Designing a minibinder against a SKP1-like protein

The target is a SKP1-like protein from rosids: MSSSTDSPTLTTETTQLSPQPDTETAKPTKKITLKSSDNQIFEVEESVAMEFATVKSFFEDSPSTDTVPLPNVTAKPLSQVIEFCKEQIKFKANPDEAQKKKYNAEFVTEKSDKDLVDMIPVANYLEIKDLLDVLNQAVADRIENKSVEYVRSFFGIDNDFTAEEEAALRREHAWAYEGVDED

The starting binder has this sequence: MSKKEKKELKKEKMETKLNLILKLVFRLADQLAEKEKNNPDFAEQFASSFAEIADILIEYFEKKVQ

Folding the sequences together gives this model.
């Protein structure tokens, strides 16, 4: 479910917006305002917003809107997705496959299991193909060779099996639960 | 049991474990799709992402057994 990290900070509203750009004026570049489901405001360059197919389609249908609400997207994973897309735009401008591959690996390596899992629905909602490829690979890498219990914990899957159902599954698959996990 | 039979049993155990992990991955997809069922395009994209994860895991499994 949600972040469930209760109030690590005492404030629910923080000044998360970046300072104004170095130039106080002059850029004809349009900024797009995004509003997360937990009411955080993000201003992004139009080029970044156009990486989000869902946002792009929204403006094609409603070109006069000022703020794009993202009802399925909380602030933390959105900020991580924006970070990724800003860097990808730099690689589109100056292609360097080795550096891009290095960046992608470092991006996912420094993220927690929860961060990776939480970014997947955001990347799906925004339809960001490159990020989905990176995230899907990272999740697979992290759960490869892990126990069934590790994978359950990794995804935070609530155990909604009854005790009878769980016992039946363990009996049916008992030999698969032993020995093979320990790699 | 012979050495060949031990290898076959280990492969069967690994295959069964992979199937259980894939069931958990798809169960996560179902839980997320249920949360977003008023947005059916969103639910389909969750399924696509988890299918890709499953495909990657199958490839890793195939490398280990051959």
């Amino acid at each position: 479910m949600s972040s469930s990290t209760d109030s690590p900070t005492l404030t629910t509203e923080t000044t998360q917006l970046s300072p104004q750009p170095d130039t106080e004026t002059a850029k004809p570049t349009k900024k797009i305002t995004l509003k997360s489901s937990d009411n955080q405001i993000f201003e992004v360059e139009e080029s970044v917003a156009m990486e989000f197919a869902t946002v792009k389609s929204f403006f094609e249908d409603s070109p006069s809107t000022d703020t794009v609400p993202l009802p399925n997207v909380t602030a933390k994973p959105l900020s991580q997705v924006i970070e990724f897309c800003k860097e990808q735009i730099k690689f589109k401008a100056n292609p360097d496959e080795a550096q891009k591959k290095k960046y992608n690996a470092e991006f996912v390596t420094e993220k927690s299991d929860k961060d990776l899992v939480d970014m997947i629905p955001v990347a799906n909602y925004l339809e960001i193909k490159d990020l989905l490829d990176v995230l899907n690979q990272a999740v697979a890498d992290r759960i490869e060779n892990k126990s069934v219990e590790y994978v359950r914990s990794f995804f935070g899957i609530d155990n909604d099996f009854t005790a009878e159902e769980e016992a039946a599954l363990r009996r049916e698959h008992a030999w698969a639960y032993e020995g093979v996990d320990e790699d | 049991m012979s050495k060949k039979e031990k290898k076959e049993l280990k492969k069967e155990k690994m295959e069964t474990k992979l199937n259980l992990i894939l069931k958990l991955v798809f169960r996560l997809a179902d839980q997320l799709a249920e949360k977003e069922k008023n947005n059916p395009d969103f639910a389909e994209q969750f399924a696509s992402s988890f299918a890709e994860i499953a495909d990657i895991l199958i490839e890793y499994f195939e490398k280990k057994v051959q």

All structures and effects described here come from computational prediction, and none has been confirmed by experiment.

The first step changes binder asparagine 39 to methionine, and predicted binding is essentially unchanged. In the loop between the binder's two helices, Asn39 only grazes target Asn72, while the longer methionine rests against it. Elsewhere, contacts with the target's C-terminal region are both gained and lost. The starting design remains the parent, the best design so far, on which the next mutation is made.

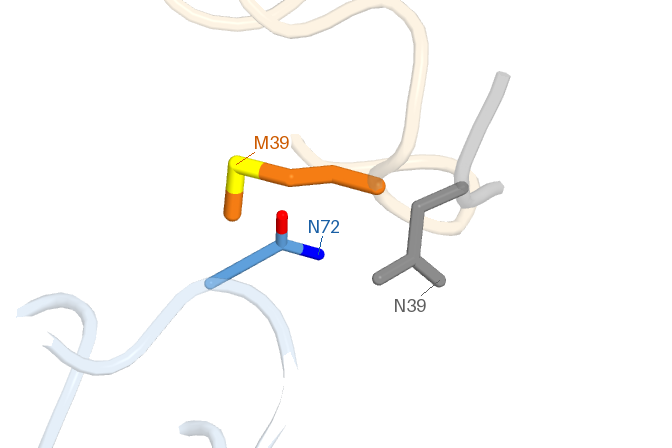
Asparagine 39 to methionine beside target Asn72, with the old binder laid onto the new pose; the old side chain is gray, the new one orange and the target blue. Dashes in these pictures mark polar contacts in a single prediction; a bond that most other predictions lack is treated as absent in the text.

Mutating leucine 24 to asparagine is expected to hurt. From the first helix, Leu24 presses against target Val148 and Val151, whereas asparagine hardly reaches them. A polar amide is a poor partner for two valines, so the likely cost is lost hydrophobic packing. Leucine stays.

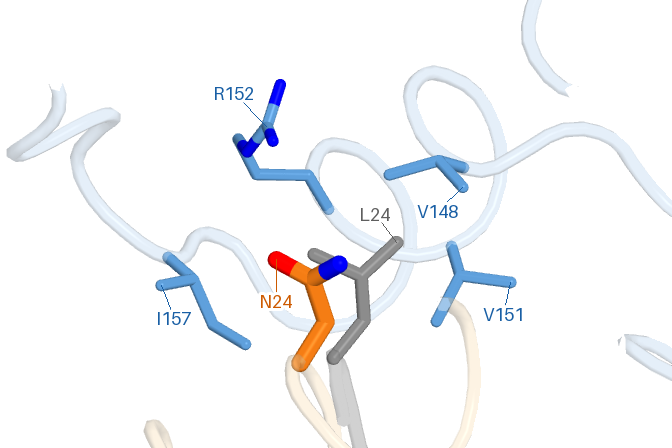
Leucine 24 to asparagine, with target Val148, Val151, Arg152 and Ile157.

Isoleucine 53 to tyrosine is predicted to be severely damaging. Ile53, on the second helix, fits against Asn136, Val139 and Ala140 of a target helix. The variant cannot be placed reliably on the target, so there are no new contacts to interpret. A large, rigid ring may simply not fit here, and the mutation is dropped.

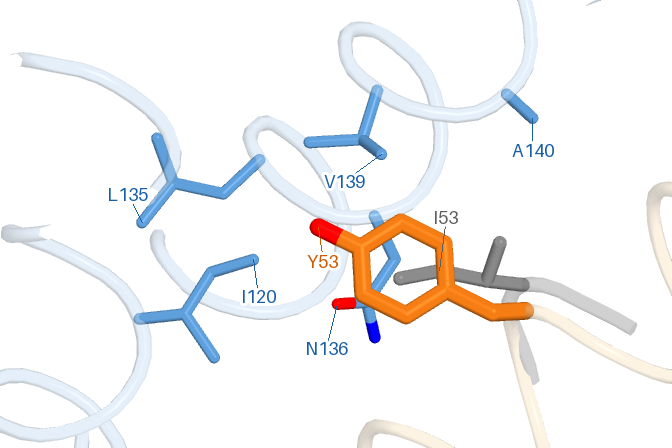
Isoleucine 53 to tyrosine, with the variant laid onto the parent's pose, near target Ile120, Leu135, Asn136, Val139 and Ala140.

At the same position, isoleucine 53 to methionine is predicted to be tolerated. Methionine keeps the contacts with target Asn136 and Val139 but gives up Ala140. Together with the tyrosine result, this suggests that the site accepts a flexible hydrophobic chain more readily than a bulky ring. With no advantage to the change, the parent keeps Ile53.

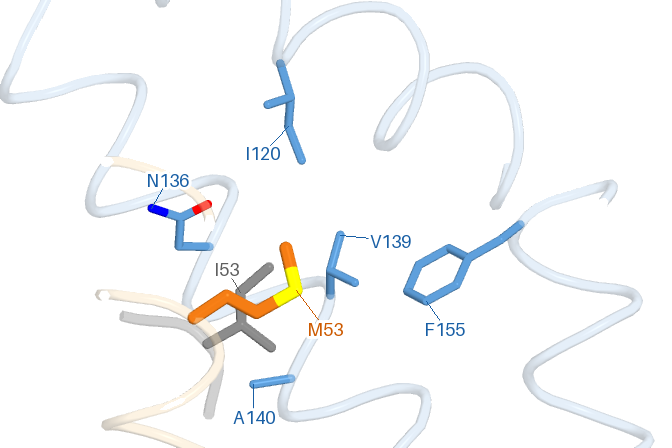
Isoleucine 53 to methionine, with target Ile120, Asn136, Val139, Ala140 and Phe155.

For lysine 17 to serine, the predicted effect is neutral. Lys17, on the first helix, hydrogen bonds to the backbone of target Lys146 and lies against Asp181, while the short serine only brushes Lys146. Binder Arg27 gains a salt bridge to target Glu165, which may compensate, or the lysine's contacts may be worth little. Serine is not adopted.

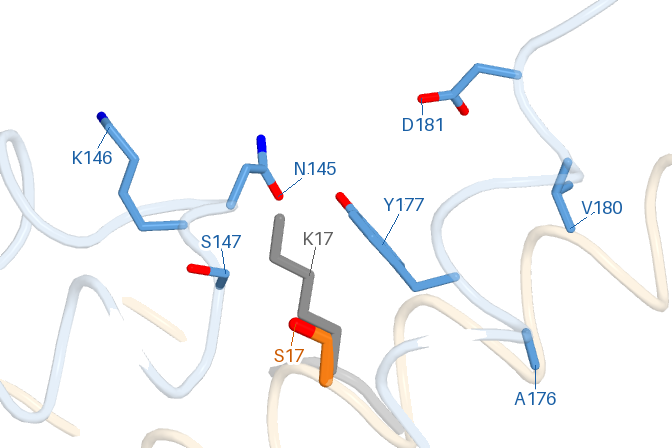
Lysine 17 to serine, with target residues including Asn145, Lys146, Tyr177 and Asp181.

The next step, glutamate 36 to lysine, leaves predicted binding about where it was. Neither side chain makes a lasting contact with the target from this spot late in the first helix, which probably explains why even a charge reversal matters so little. The parent stands.

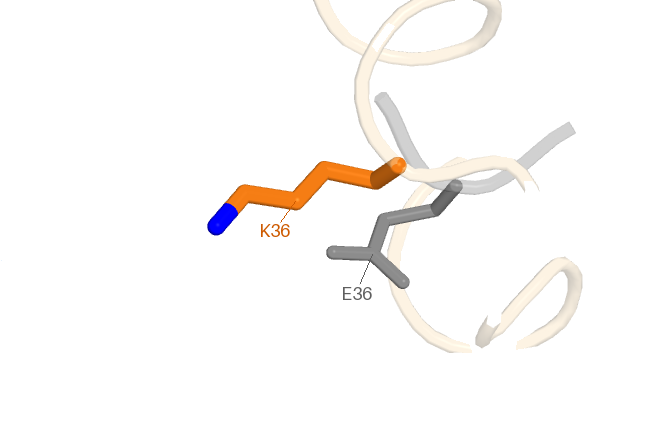
Glutamate 36 to lysine, with the old binder laid onto the new pose and no target residue near enough to draw.

Lysine 17 to histidine is predicted to be advantageous. Histidine preserves the hydrogen bond to the backbone of target Lys146 and, in place of the Asp181 contact, settles against Asn145, Lys146 and Tyr177. Binder Lys13 also picks up target Ala176. The compact ring seems to combine hydrogen bonding with packing that neither the flexible lysine nor the small serine supplies. This variant becomes the parent.

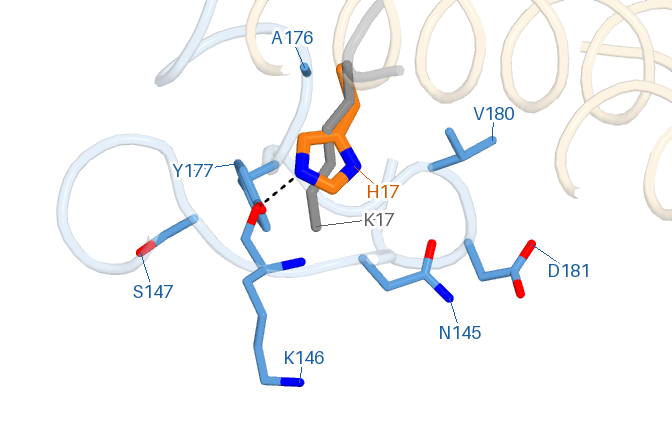
Lysine 17 to histidine, with target residues including Asn145, Lys146, Tyr177 and Asp181.

With leucine 28 to alanine, predicted binding is improved. Both side chains reach from the first helix to target Phe155 and Ile157, so a methyl group is enough to keep these hydrophobic partners. Binder Ile56 also recovers a contact with target Asn136 that was lost in the previous step. The smaller residue may let the helices seat more comfortably, though the contacts alone do not establish this. Ala28 joins His17 in the parent.

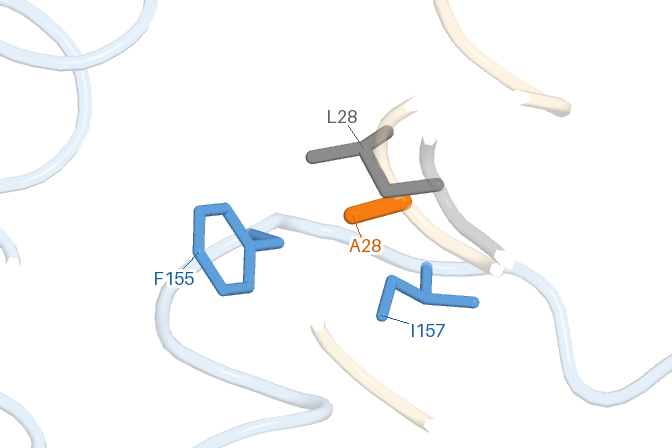
Leucine 28 to alanine, with target Phe155 and Ile157.

Serine 49 to alanine is expected neither to help nor to hurt. Ser49, on the second helix, hydrogen bonds to target Asn136, while alanine has no hydroxyl and only skims Ile120 and Asn136. An interface hydrogen bond often replaces one made to water, which may be why this one seems dispensable. Serine is retained.

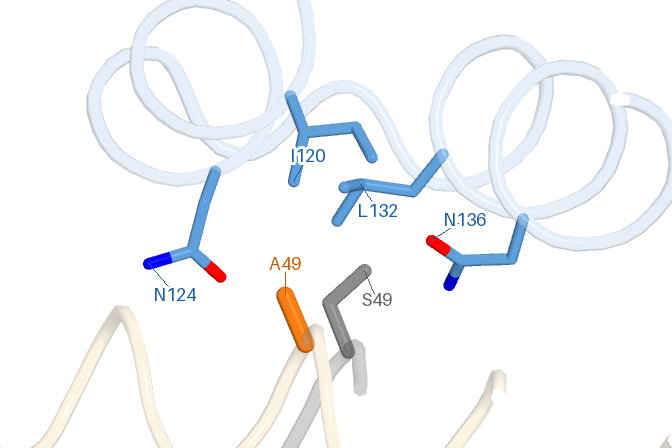
Serine 49 to alanine, with target Ile120, Asn124, Leu132 and Asn136.

Changing glutamate 36 to aspartate gives a variant level with the parent by the score. Glu36 now has a glancing contact with target Asn72, which the shorter aspartate lacks, and binder Asn38 forms a hydrogen bond to Asn72 in the variant. As with lysine, position 36 appears to contribute little, and the mutation is set aside.

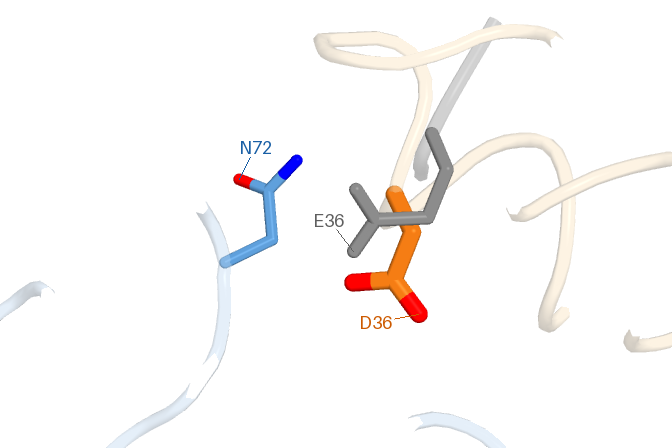
Glutamate 36 to aspartate, with target Asn72.

Lysine 10 to asparagine has a neutral predicted effect. Early in the first helix, Lys10 scarcely meets target Val180. Asparagine hydrogen bonds to the backbone of target Asp181 and Glu182 and leans on Glu182. These partners lie at the end of the target chain, where mobility could make extra bonds worth little. The parent keeps Lys10.

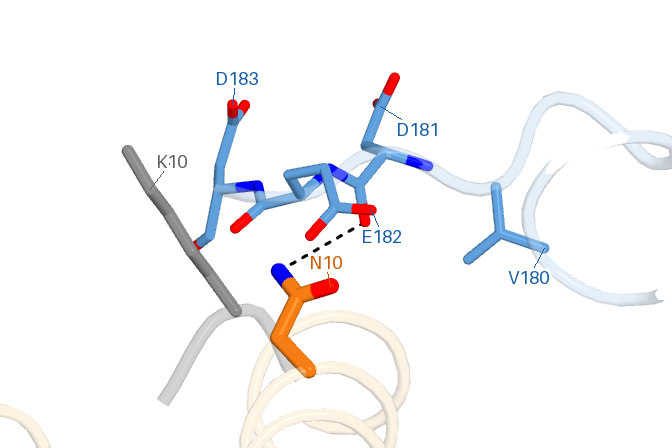
Lysine 10 to asparagine, with target Val180, Asp181, Glu182 and Asp183.

Glutamine 31 to glutamate is predicted to be tolerated. Gln31, on the first helix, lies against target Ile157 and hydrogen bonds to Asp160 and the backbone of Asp158. Glutamate, lacking the amide's hydrogen donor, keeps only the Ile157 contact. Losing those bonds while placing a negative charge near aspartates looks costly, and the contacts do not explain why no penalty appears. Glutamine stays.

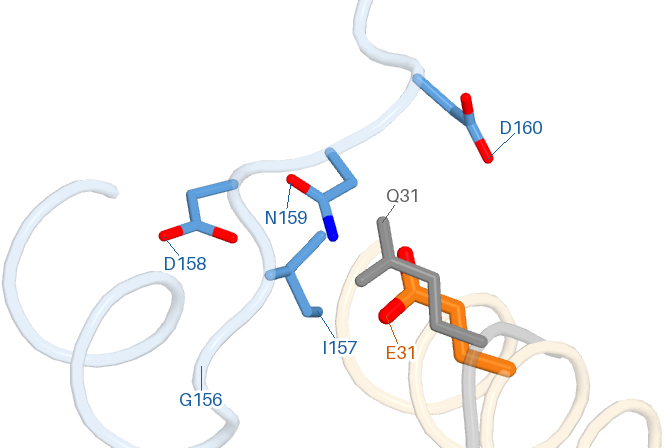
Glutamine 31 to glutamate, with the target loop from Gly156 to Asp160.

After mutating leucine 9 to phenylalanine, predicted binding is much the same. Either residue rests on target Val180 from the early part of the first helix. The larger ring finds no additional partner, so its extra hydrophobic surface apparently goes unused. It is not carried forward.

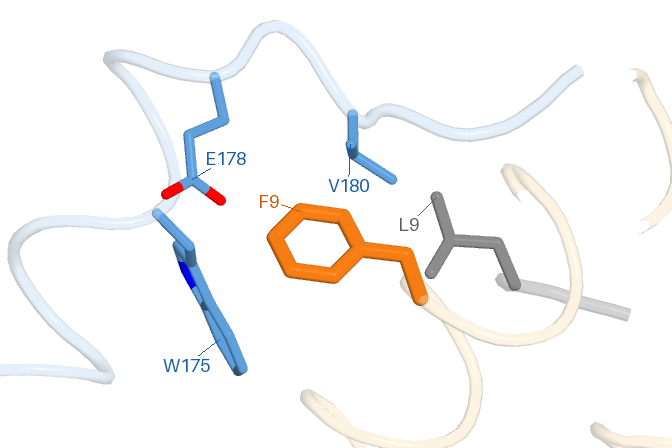
Leucine 9 to phenylalanine, with target Trp175, Glu178 and Val180.

Lysine 23 to isoleucine is neither superior nor inferior by the score. In the parent, this first-helix lysine forms a salt bridge with target Glu172. Isoleucine gives that up for a faint contact with Phe161. The bridge seems to add little, as is common for charge pairs that water can reach, and the parent is unchanged.

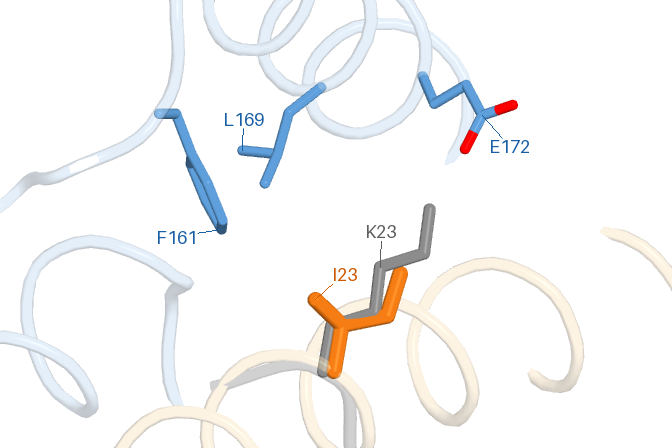
Lysine 23 to isoleucine, with target Phe161, Leu169 and Glu172.

For arginine 27 to tryptophan, the predicted effect is negative. Arg27 extends from the first helix to form a salt bridge with target Asp160 while lying against Phe161. Tryptophan touches Ile157, Asp160 and Phe161 but cannot pair with the charge, and binder Ala28 and Gln31 both lose contact with target Ile157. The missing salt bridge, the displacement of these neighbours, or both could be responsible. Arginine is kept.

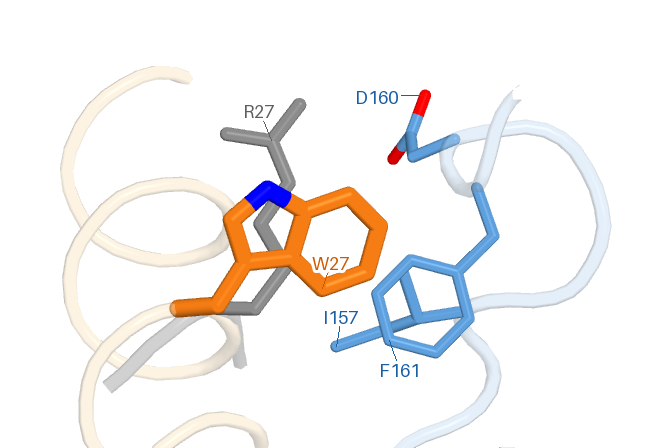
Arginine 27 to tryptophan, with target Ile157, Asp160 and Phe161.

Glutamine 45 to glycine is expected to help. Gln45, early in the second helix, sits against target Asn124, while glycine makes only marginal contact with Ile120 and Asn124. The gains appear nearby: binder Asp41 makes a backbone hydrogen bond with target Asn124 and meets Tyr125, and binder Phe42 reaches target Val73, although binder Phe46 loses target Ile120. Glycine usually destabilizes a helix, but here removing the side chain plausibly lets this end move closer to the target. The mutation is carried forward.

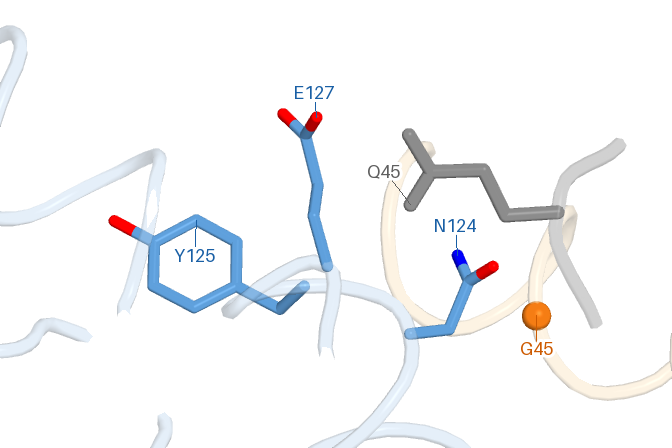
Glutamine 45 to glycine, with target Asn124, Tyr125 and Glu127.

The best design combines lysine 17 to histidine, leucine 28 to alanine and glutamine 45 to glycine. Its predicted binding is greatly improved over the start, and its interface is modelled with confidence.

Its sequence is: MSKKEKKELKKEKMETHLNLILKLVFRAADQLAEKEKNNPDFAEGFASSFAEIADILIEYFEKKVQ

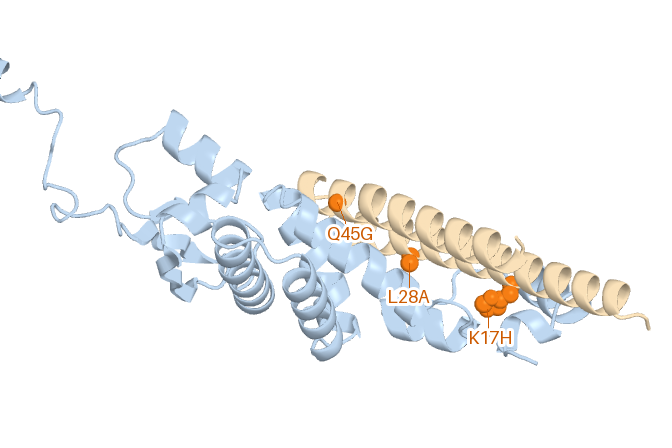
The final complex, with the target pale blue, the binder pale orange and the mutated positions 17, 28 and 45 marked by orange spheres.

Against this target, the predictions favor two helices with a closely fitted hydrophobic face. On the first, binder Leu20, Ile21 and Leu24 cover the patch formed by target Val148, Val151 and Phe161. On the second, binder Phe42 and Phe46 lie around target Pro121, binder Phe50 meets target Phe155, and binder Ile53, Ile56 and Leu57 follow the target helix around Ala140. Of these positions only 24 and 53 are tested: the former favors leucine over a small polar residue, and the latter accepts isoleucine or methionine.

Around that core, the predictions favor histidine at 17 to both pack and hydrogen bond at target Lys146, and arginine at 27 to pair with target Asp160. They also favor small residues at two points, alanine at 28 facing target Phe155 and Ile157, and glycine at 45 facing target Asn124. Binder Tyr60 and Lys64 add modelled polar contacts with target Gln137, Asp141 and Glu144, though their value is untested. The mutations tried at 9, 10, 23, 31, 36, 39 and 49 make little predicted difference, even when hydrogen bonds or salt bridges come and go. The changes the predictions advise against are asparagine at 24, tryptophan at 27 and, above all, tyrosine at 53.